Fitting an antibody to a Rhodococcus DUF3168 protein

How does an antibody grip a surface that mixes charged side chains, small nonpolar patches and exposed backbone? Polar groups give up water on binding and need partners in return, while nonpolar groups need a close fit. That is the problem posed by this site, made of helices and loops, on a DUF3168 domain-containing protein from an unclassified Rhodococcus. All structures and binding effects here are computed rather than measured, and may be mistaken.

The target sequence, possibly one domain of the protein, is: MTFPDVLALLCESMTAELGVRTVTDLPPDFTPPIIQVVTIDDIPRDKPFNGRHLRTTVSVDVLYFGLKSGPDPLADLRALAERGSDWLNNWRADGIVVDERTRPVRRPDYNPKVLRYGGVVDFLCKPL

The starting antibody Fv is: VH: QVQLKQSDAELVKPGASVKISCKASGYTFTDAVYHWVKQKPEQGLDWIGYIDSEGGDIKYNEKFKDKVTLTADKSSSTASMHLNSLTSEDSAVYFCKRVHLGEQYWGQGTTLTVSS VL: DILMTQSHKFMSTSVGDRVSITCKASQDVHNNLAWYQQKPGRSPKVLIYSASSRDTGVPDRFTGSGSGTDFTLTISNVQSEDLTDYFCQQLYRSPFTFGVGTKLELK

This is the structural model for those sequences.
Amino acid sequence: MTFPDVLALLCESMTAELGVRTVTDLPPDFTPPIIQVVTIDDIPRDKPFNGRHLRTTVSVDVLYFGLKSGPDPLADLRALAERGSDWLNNWRADGIVVDERTRPVRRPDYNPKVLRYGGVVDFLCKPL
Amino acid sequence: QVQLKQSDAELVKPGASVKISCKASGYTFTDAVYHWVKQKPEQGLDWIGYIDSEGGDIKYNEKFKDKVTLTADKSSSTASMHLNSLTSEDSAVYFCKRVHLGEQYWGQGTTLTVSS
Amino acid sequence: DILMTQSHKFMSTSVGDRVSITCKASQDVHNNLAWYQQKPGRSPKVLIYSASSRDTGVPDRFTGSGSGTDFTLTISNVQSEDLTDYFCQQLYRSPFTFGVGTKLELK
């Protein structure tokens, strides 16, 4: 029995269904819009049984990137982030319970041409 | 309005190669994921794979991995599917589908006939 | 690969009736299921996504239900334009497989 690979499942499903490229690592020359999923923590929730944990929480920062271009780029980014949050809240996967910790909010980027939103999602995982 | 226009029907000989294109109208080609689907007469649909509009994220159904190559060309607003070593089993209607923020738009389909 | 089974290739009904089309997945796909309508010579059109959510502009007579492995598309008050083909597709894990389809015919 092994824990599900949350990020691999998430990136594939989100790219295919939402139609926005979703990655763990930003390409060096990425072009927004893009979604990055970053593991913040992976925390055991139980005492080990036979030397193995049976419950963990994987906390993921979900980052939505947009360009400062077009007639209303902040509205476009907010729409992306809202659709991403809605999609995550309805996403179901084996051995995973989704618990949105924070709604996506504006997160400034050092690159002034890039707009960014971010939210934290907890994935409560059990072995398959 | 967003429209997807696929290339015209093709009649080709076994062993040849063909490229089926899917061109987006307007400025909406980018920021999307393009799926390809095969449909033979009186059969269901087979999912072939997807490619993002920048061409950096490609996923193939293993069944088609050696048959199909997907590409995307941002400058021409075109997603393309290359099929090699054609046989009669490749005769089908091929669809592209654009997905963006969960919304789907389908091309009109391209009929491929492989005949000696 | 996840096999999607539509047990009835053909179903007969009458205008005004209620009909239910079924789709079964070979493993749990949770709510990651879409329903499509396809008219002869046309491309598929999505009716239902996420098992039960109607796409924009889809009439209220189309209802998706189920989760896990067993899914149903119900058409209430069948109209003549509804007498065509319907496919399910799982979107949980690639390859994103389709059912073989169910053709709805006039009784």

Numbering runs sequentially along each chain. Antibody residues are marked heavy or light, and each mutation is made on the best design so far, the incumbent.

The first trial, heavy D52G, produces looser predicted binding than the starting design. Heavy Asp52, in CDR-H2, lies against target Arg21, whereas glycine makes no steady contact. The backbone hydrogen bond from heavy Gly56 to that arginine also disappears. Heavy Asp57 gains a salt bridge to it, and light Asn31 touches target Arg92, but these apparently cannot compensate. The starting design remains the incumbent.

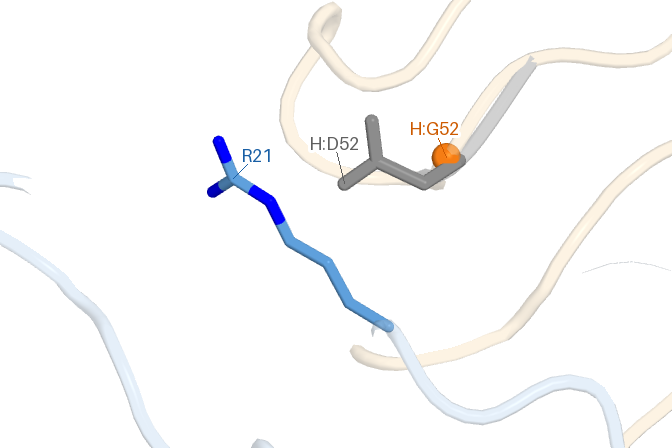
Heavy D52G beside target Arg21, with the old side chain in gray, the new in orange and target residues in blue. Dashes in these pictures mark polar contacts in a single prediction; the text counts only contacts that most of the models share.

With heavy A32T, the antibody may well bind just as before. Both alanine and threonine at this CDR-H1 position only graze target Gly19, so the added bulk has little to work with. New contacts appear elsewhere, from heavy Tyr27 to target Pro71 and from heavy Phe29 to target Gly66 and Asp76, without a net benefit. Alanine stays.

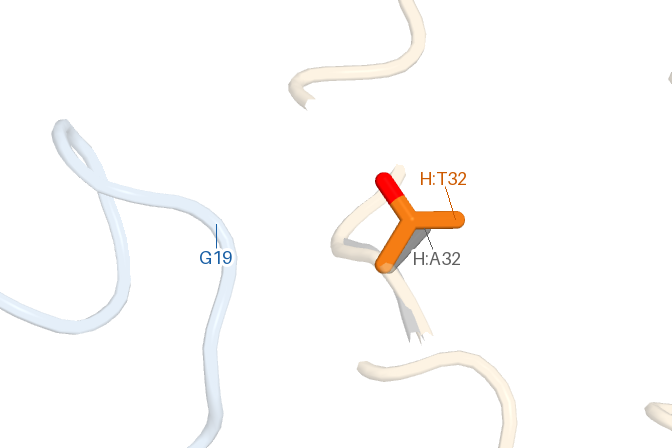
Heavy A32T near target Gly19.

Predicted affinity following heavy V33A turns out far lower. Heavy Val33, in CDR-H1, covers target Thr15 and Gly19. With alanine, the complex cannot be modelled reliably, so there are no new contacts to read. Valine's branched side chain probably fills space over the end of the target helix that a lone methyl group cannot, and it is retained.

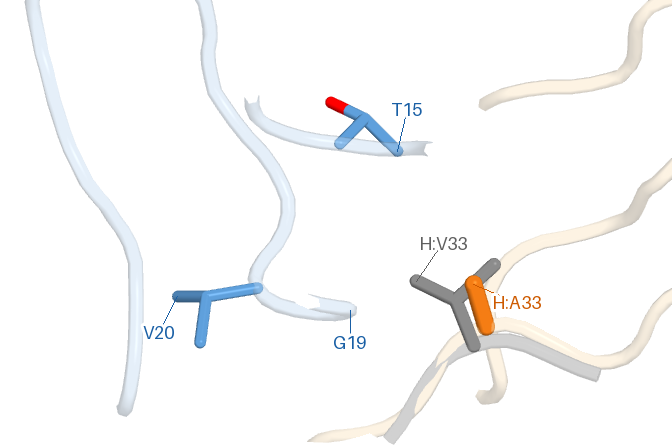
Heavy V33A with target Thr15, Gly19 and Val20.

Heavy D31N, compared with the incumbent, produces tighter predicted binding. In CDR-H1, the aspartate rests on target Pro33, while the asparagine instead hydrogen bonds to the backbone of target Thr31. Heavy Glu54 also gains hydrogen bonds to that threonine's backbone and side chain. A neutral amide can donate a hydrogen bond and costs less to strip of water than a carboxylate, which plausibly suits this proline-rich loop. This design becomes the incumbent.

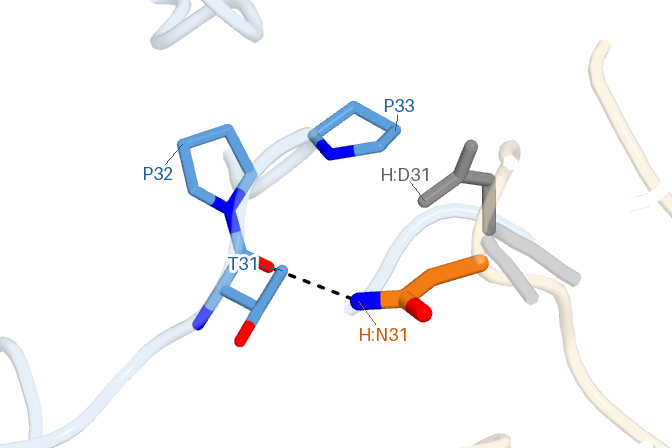
Heavy D31N with target Thr31, Pro32 and Pro33.

With heavy V99I, the antibody is expected to bind about as avidly as before. Isoleucine at this CDR-H3 position sits on target Gly19 just as valine does, while heavy Glu54 loses its bond to the backbone of target Thr31. The extra carbon seems to be accommodated without adding anything useful, and valine is kept.

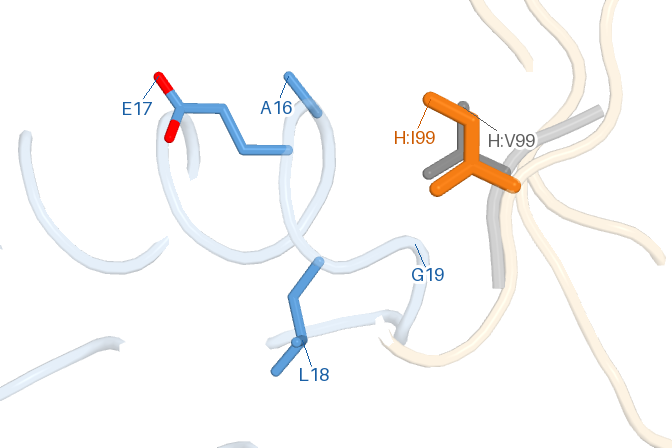
Heavy V99I with target Ala16, Glu17, Leu18 and Gly19.

Computed affinity following heavy E54D is essentially unchanged. The CDR-H2 glutamate lies against target Thr31 and hydrogen bonds to its side chain and backbone, but the shorter aspartate scarcely reaches it. Those bonds therefore appear to be worth little, perhaps because water serves these groups equally well. The incumbent stands.

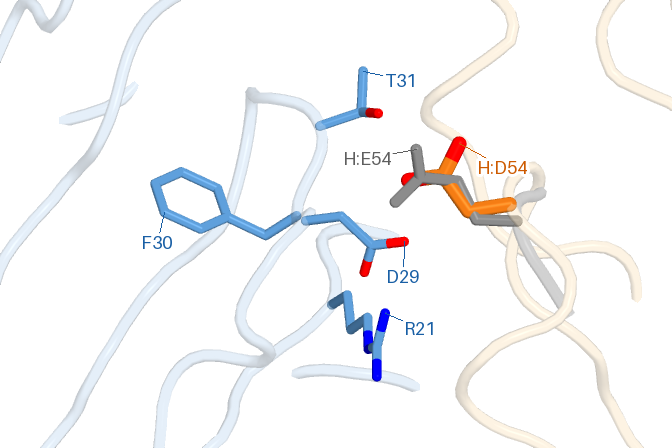
Heavy E54D with target Arg21, Asp29, Phe30 and Thr31.

Heavy G56V produces predicted binding equivalent to the incumbent's. In CDR-H2, glycine's backbone hydrogen bond to target Arg21 gives way to valine packing against the same residue. Heavy Asp52 loses its contact with the arginine, and heavy Glu54 its hydrogen bonds to target Thr31. The new packing may offset these losses, since arginine offers a nonpolar stem as well as a charged tip. Glycine stays.

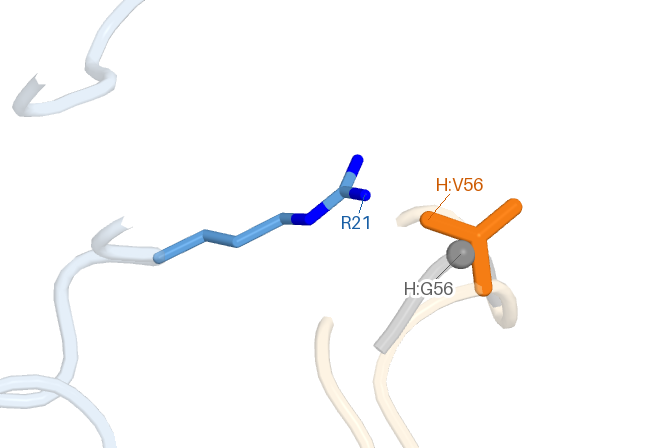
Heavy G56V beside target Arg21.

With heavy H100F, the antibody may well bind the target more avidly. The CDR-H3 histidine only brushes target Leu18, Gly19, Val20 and Pro33, whereas phenylalanine settles against Val20 and Pro33. A larger, wholly nonpolar ring is a natural partner for valine and proline, which likely explains the gain even though heavy Glu54 loses its bond to the target Thr31 backbone. The incumbent now carries heavy D31N+H100F.

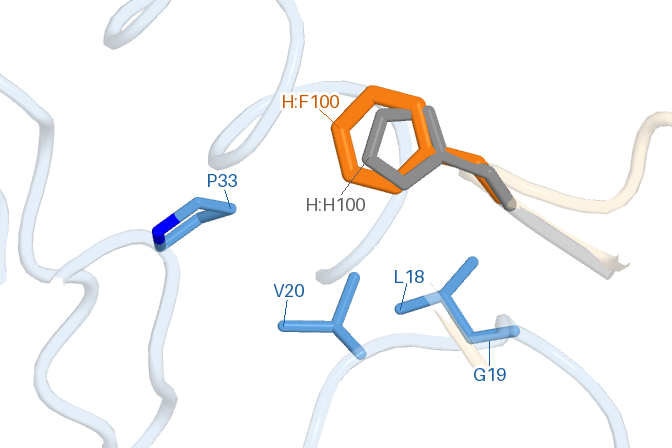
Heavy H100F with target Leu18, Gly19, Val20 and Pro33.

Modelled affinity following heavy F100I turns out lower. Isoleucine gives up the ring's contacts with target Val20 and Pro33 and merely skims Leu18. Next door, heavy Leu101 stops packing against target Arg83. Being hydrophobic is evidently not enough here, and the reach and flat face of phenylalanine seem to matter too. The ring is retained.

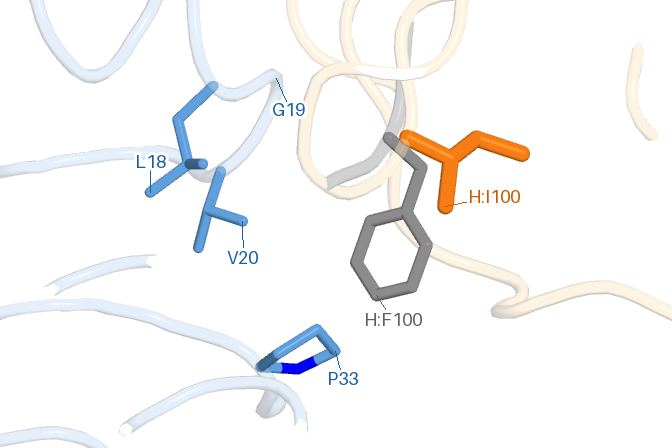
Heavy F100I with target Leu18, Gly19, Val20 and Pro33.

Light S94N, set against the incumbent, produces comparable predicted binding. Serine and asparagine at this CDR-L3 position both hydrogen bond to target Glu12. Around that glutamate, heavy Lys59 loses its salt bridge and heavy Tyr50 gains a contact. Either small hydrogen bond donor appears to serve the carboxylate, and serine stays.

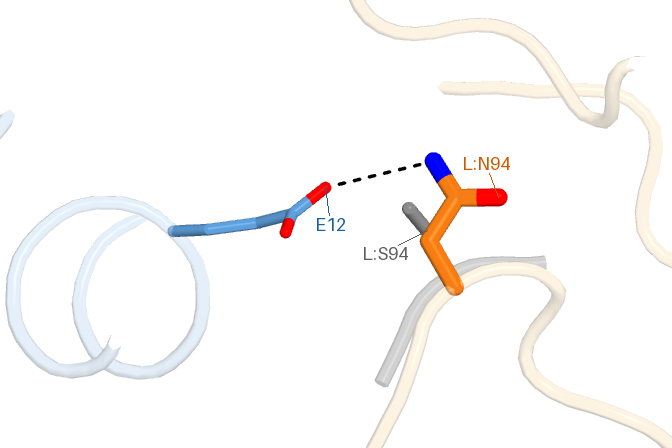
Light S94N beside target Glu12.

With heavy V99S, the antibody is expected to bind less avidly. Valine covers target Gly19, but the smaller, polar serine hardly meets it. Glycine has no side chain, so a partner must supply the bulk to reach it. Together with the tolerated isoleucine, this suggests that the position needs a nonpolar group of about valine's size or a little more. Valine remains.

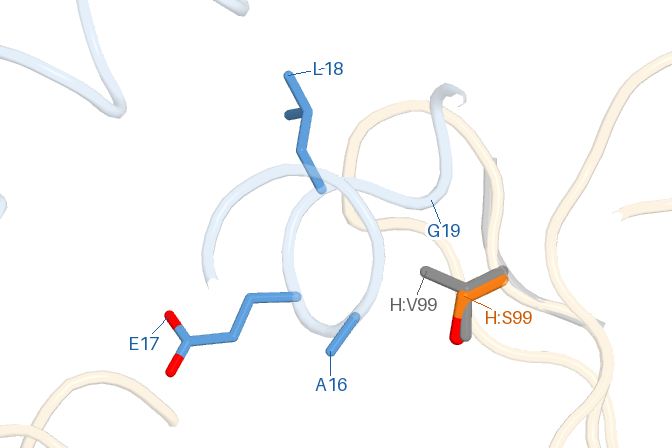
Heavy V99S with target Ala16, Glu17, Leu18 and Gly19.

Predicted affinity following heavy N31D is lower. Restoring the original aspartate trades the hydrogen bond to the target Thr31 backbone for the old contact with Pro33, and a new contact between heavy Phe29 and target Asp76 does not make up the difference. The preference for the neutral amide thus holds with heavy Phe100 present, and asparagine is kept.

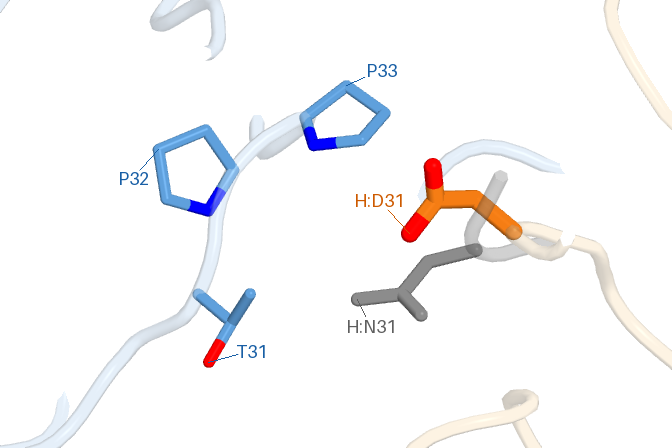
Heavy N31D with target Thr31, Pro32 and Pro33.

Heavy F100P produces far looser predicted binding than the incumbent. Proline leaves target Val20 and Pro33 and only grazes Leu18. Other contacts shift as well: heavy Phe29 meets target Pro33 and Asp76, heavy Asn31 bonds to the target Pro32 backbone, and heavy Asp52 leaves target Arg21. Isoleucine loses the same ring contacts at a smaller cost, so proline's rigid backbone may additionally strain CDR-H3. Phenylalanine stays.

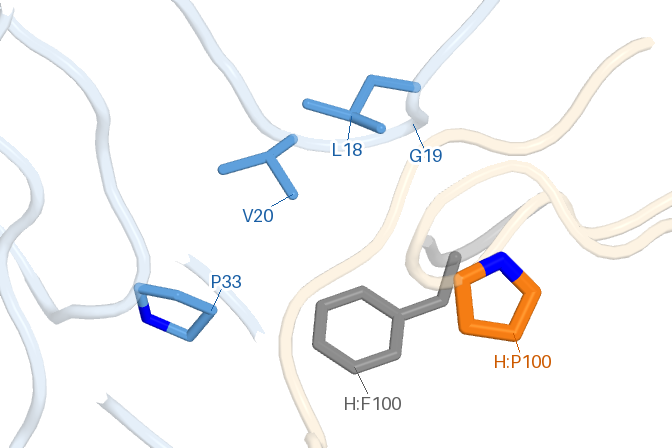
Heavy F100P with target Leu18, Gly19, Val20 and Pro33.

With light N31S, the antibody may well bind much as it did. The CDR-L1 asparagine hydrogen bonds to the backbone of target Asn90, while serine finds no lasting partner. That bond seems to contribute little, possibly because it only replaces one with water. The mutation is not carried forward.

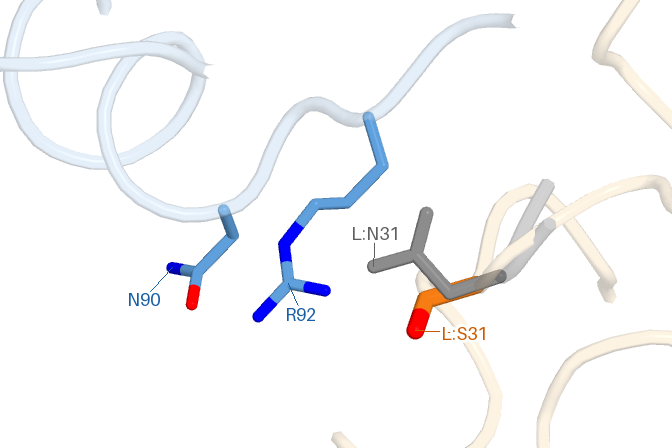
Light N31S near target Asn90 and Arg92.

Computed affinity following heavy Y50M turns out about the same. Tyrosine and methionine at this CDR-H2 position both lie across target Thr15 and Ala16. These small helix residues appear to need nonpolar cover, with no special demand for a ring or hydroxyl. Tyrosine is retained.

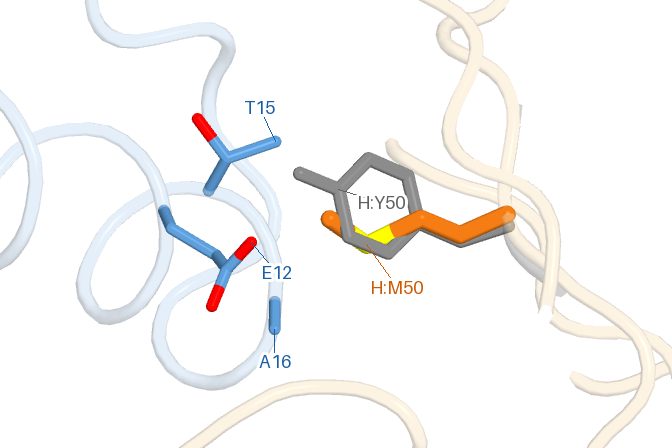
Heavy Y50M with target Glu12, Thr15 and Ala16.

Heavy L101R produces predicted binding on a par with the incumbent. The CDR-H3 leucine packs against target Leu80 and Arg83, and its backbone hydrogen bonds to Arg83 and to the Leu18 backbone. Arginine keeps the Leu18 and Leu80 interactions, loses Arg83, touches Ala79 and bonds to the Asp76 backbone. Heavy Val33 also gains a backbone bond to target Gly19. The exchanges seem to balance, with arginine's long stem standing in for leucine, and the incumbent holds.

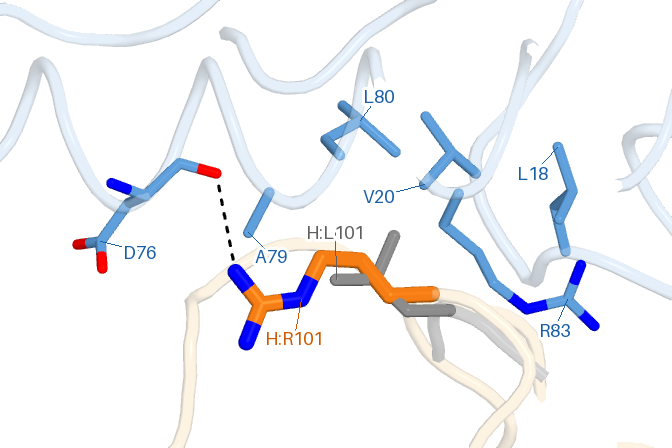
Heavy L101R with target Leu18, Val20, Asp76, Ala79, Leu80 and Arg83.

The best design overall is heavy D31N+H100F, with the light chain unchanged. Its interface is modelled with confidence, and it is predicted to bind far better than the starting antibody.

Its sequence is: VH: QVQLKQSDAELVKPGASVKISCKASGYTFTNAVYHWVKQKPEQGLDWIGYIDSEGGDIKYNEKFKDKVTLTADKSSSTASMHLNSLTSEDSAVYFCKRVFLGEQYWGQGTTLTVSS VL: DILMTQSHKFMSTSVGDRVSITCKASQDVHNNLAWYQQKPGRSPKVLIYSASSRDTGVPDRFTGSGSGTDFTLTISNVQSEDLTDYFCQQLYRSPFTFGVGTKLELK

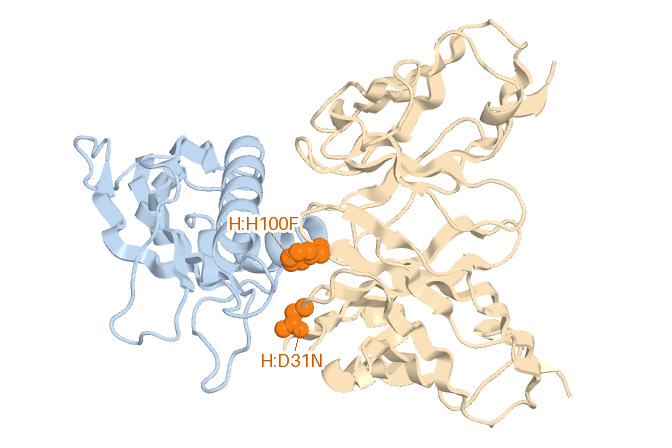
The final complex, with the target in pale blue, the antibody in pale orange and the side chains that differ from the start as orange spheres.

For this target, the predictions favor close nonpolar cover of the helix end and adjoining loops. That means valine at heavy 33 over target Thr15 and Gly19, valine or isoleucine at heavy 99 over Gly19, and phenylalanine at heavy 100 against target Val20 and Pro33. They also favor asparagine at heavy 31 for the target Thr31 backbone, and keeping heavy Asp52 beside target Arg21.

Heavy 32, 50, 54, 56 and 101 and light 31 and 94 tolerate the substitutions tried, with no predicted gain. Other modelled contacts go untested, including heavy His35 with target Ala16, the heavy 101 and 102 backbone with target Leu18, and light His30, Asn32 and Tyr92 with the target loop from Arg92 to Asp94. The predictions argue against shrinking heavy 33, 52 or 99, restoring the acid at heavy 31, or replacing the ring at heavy 100 with isoleucine or, above all, proline.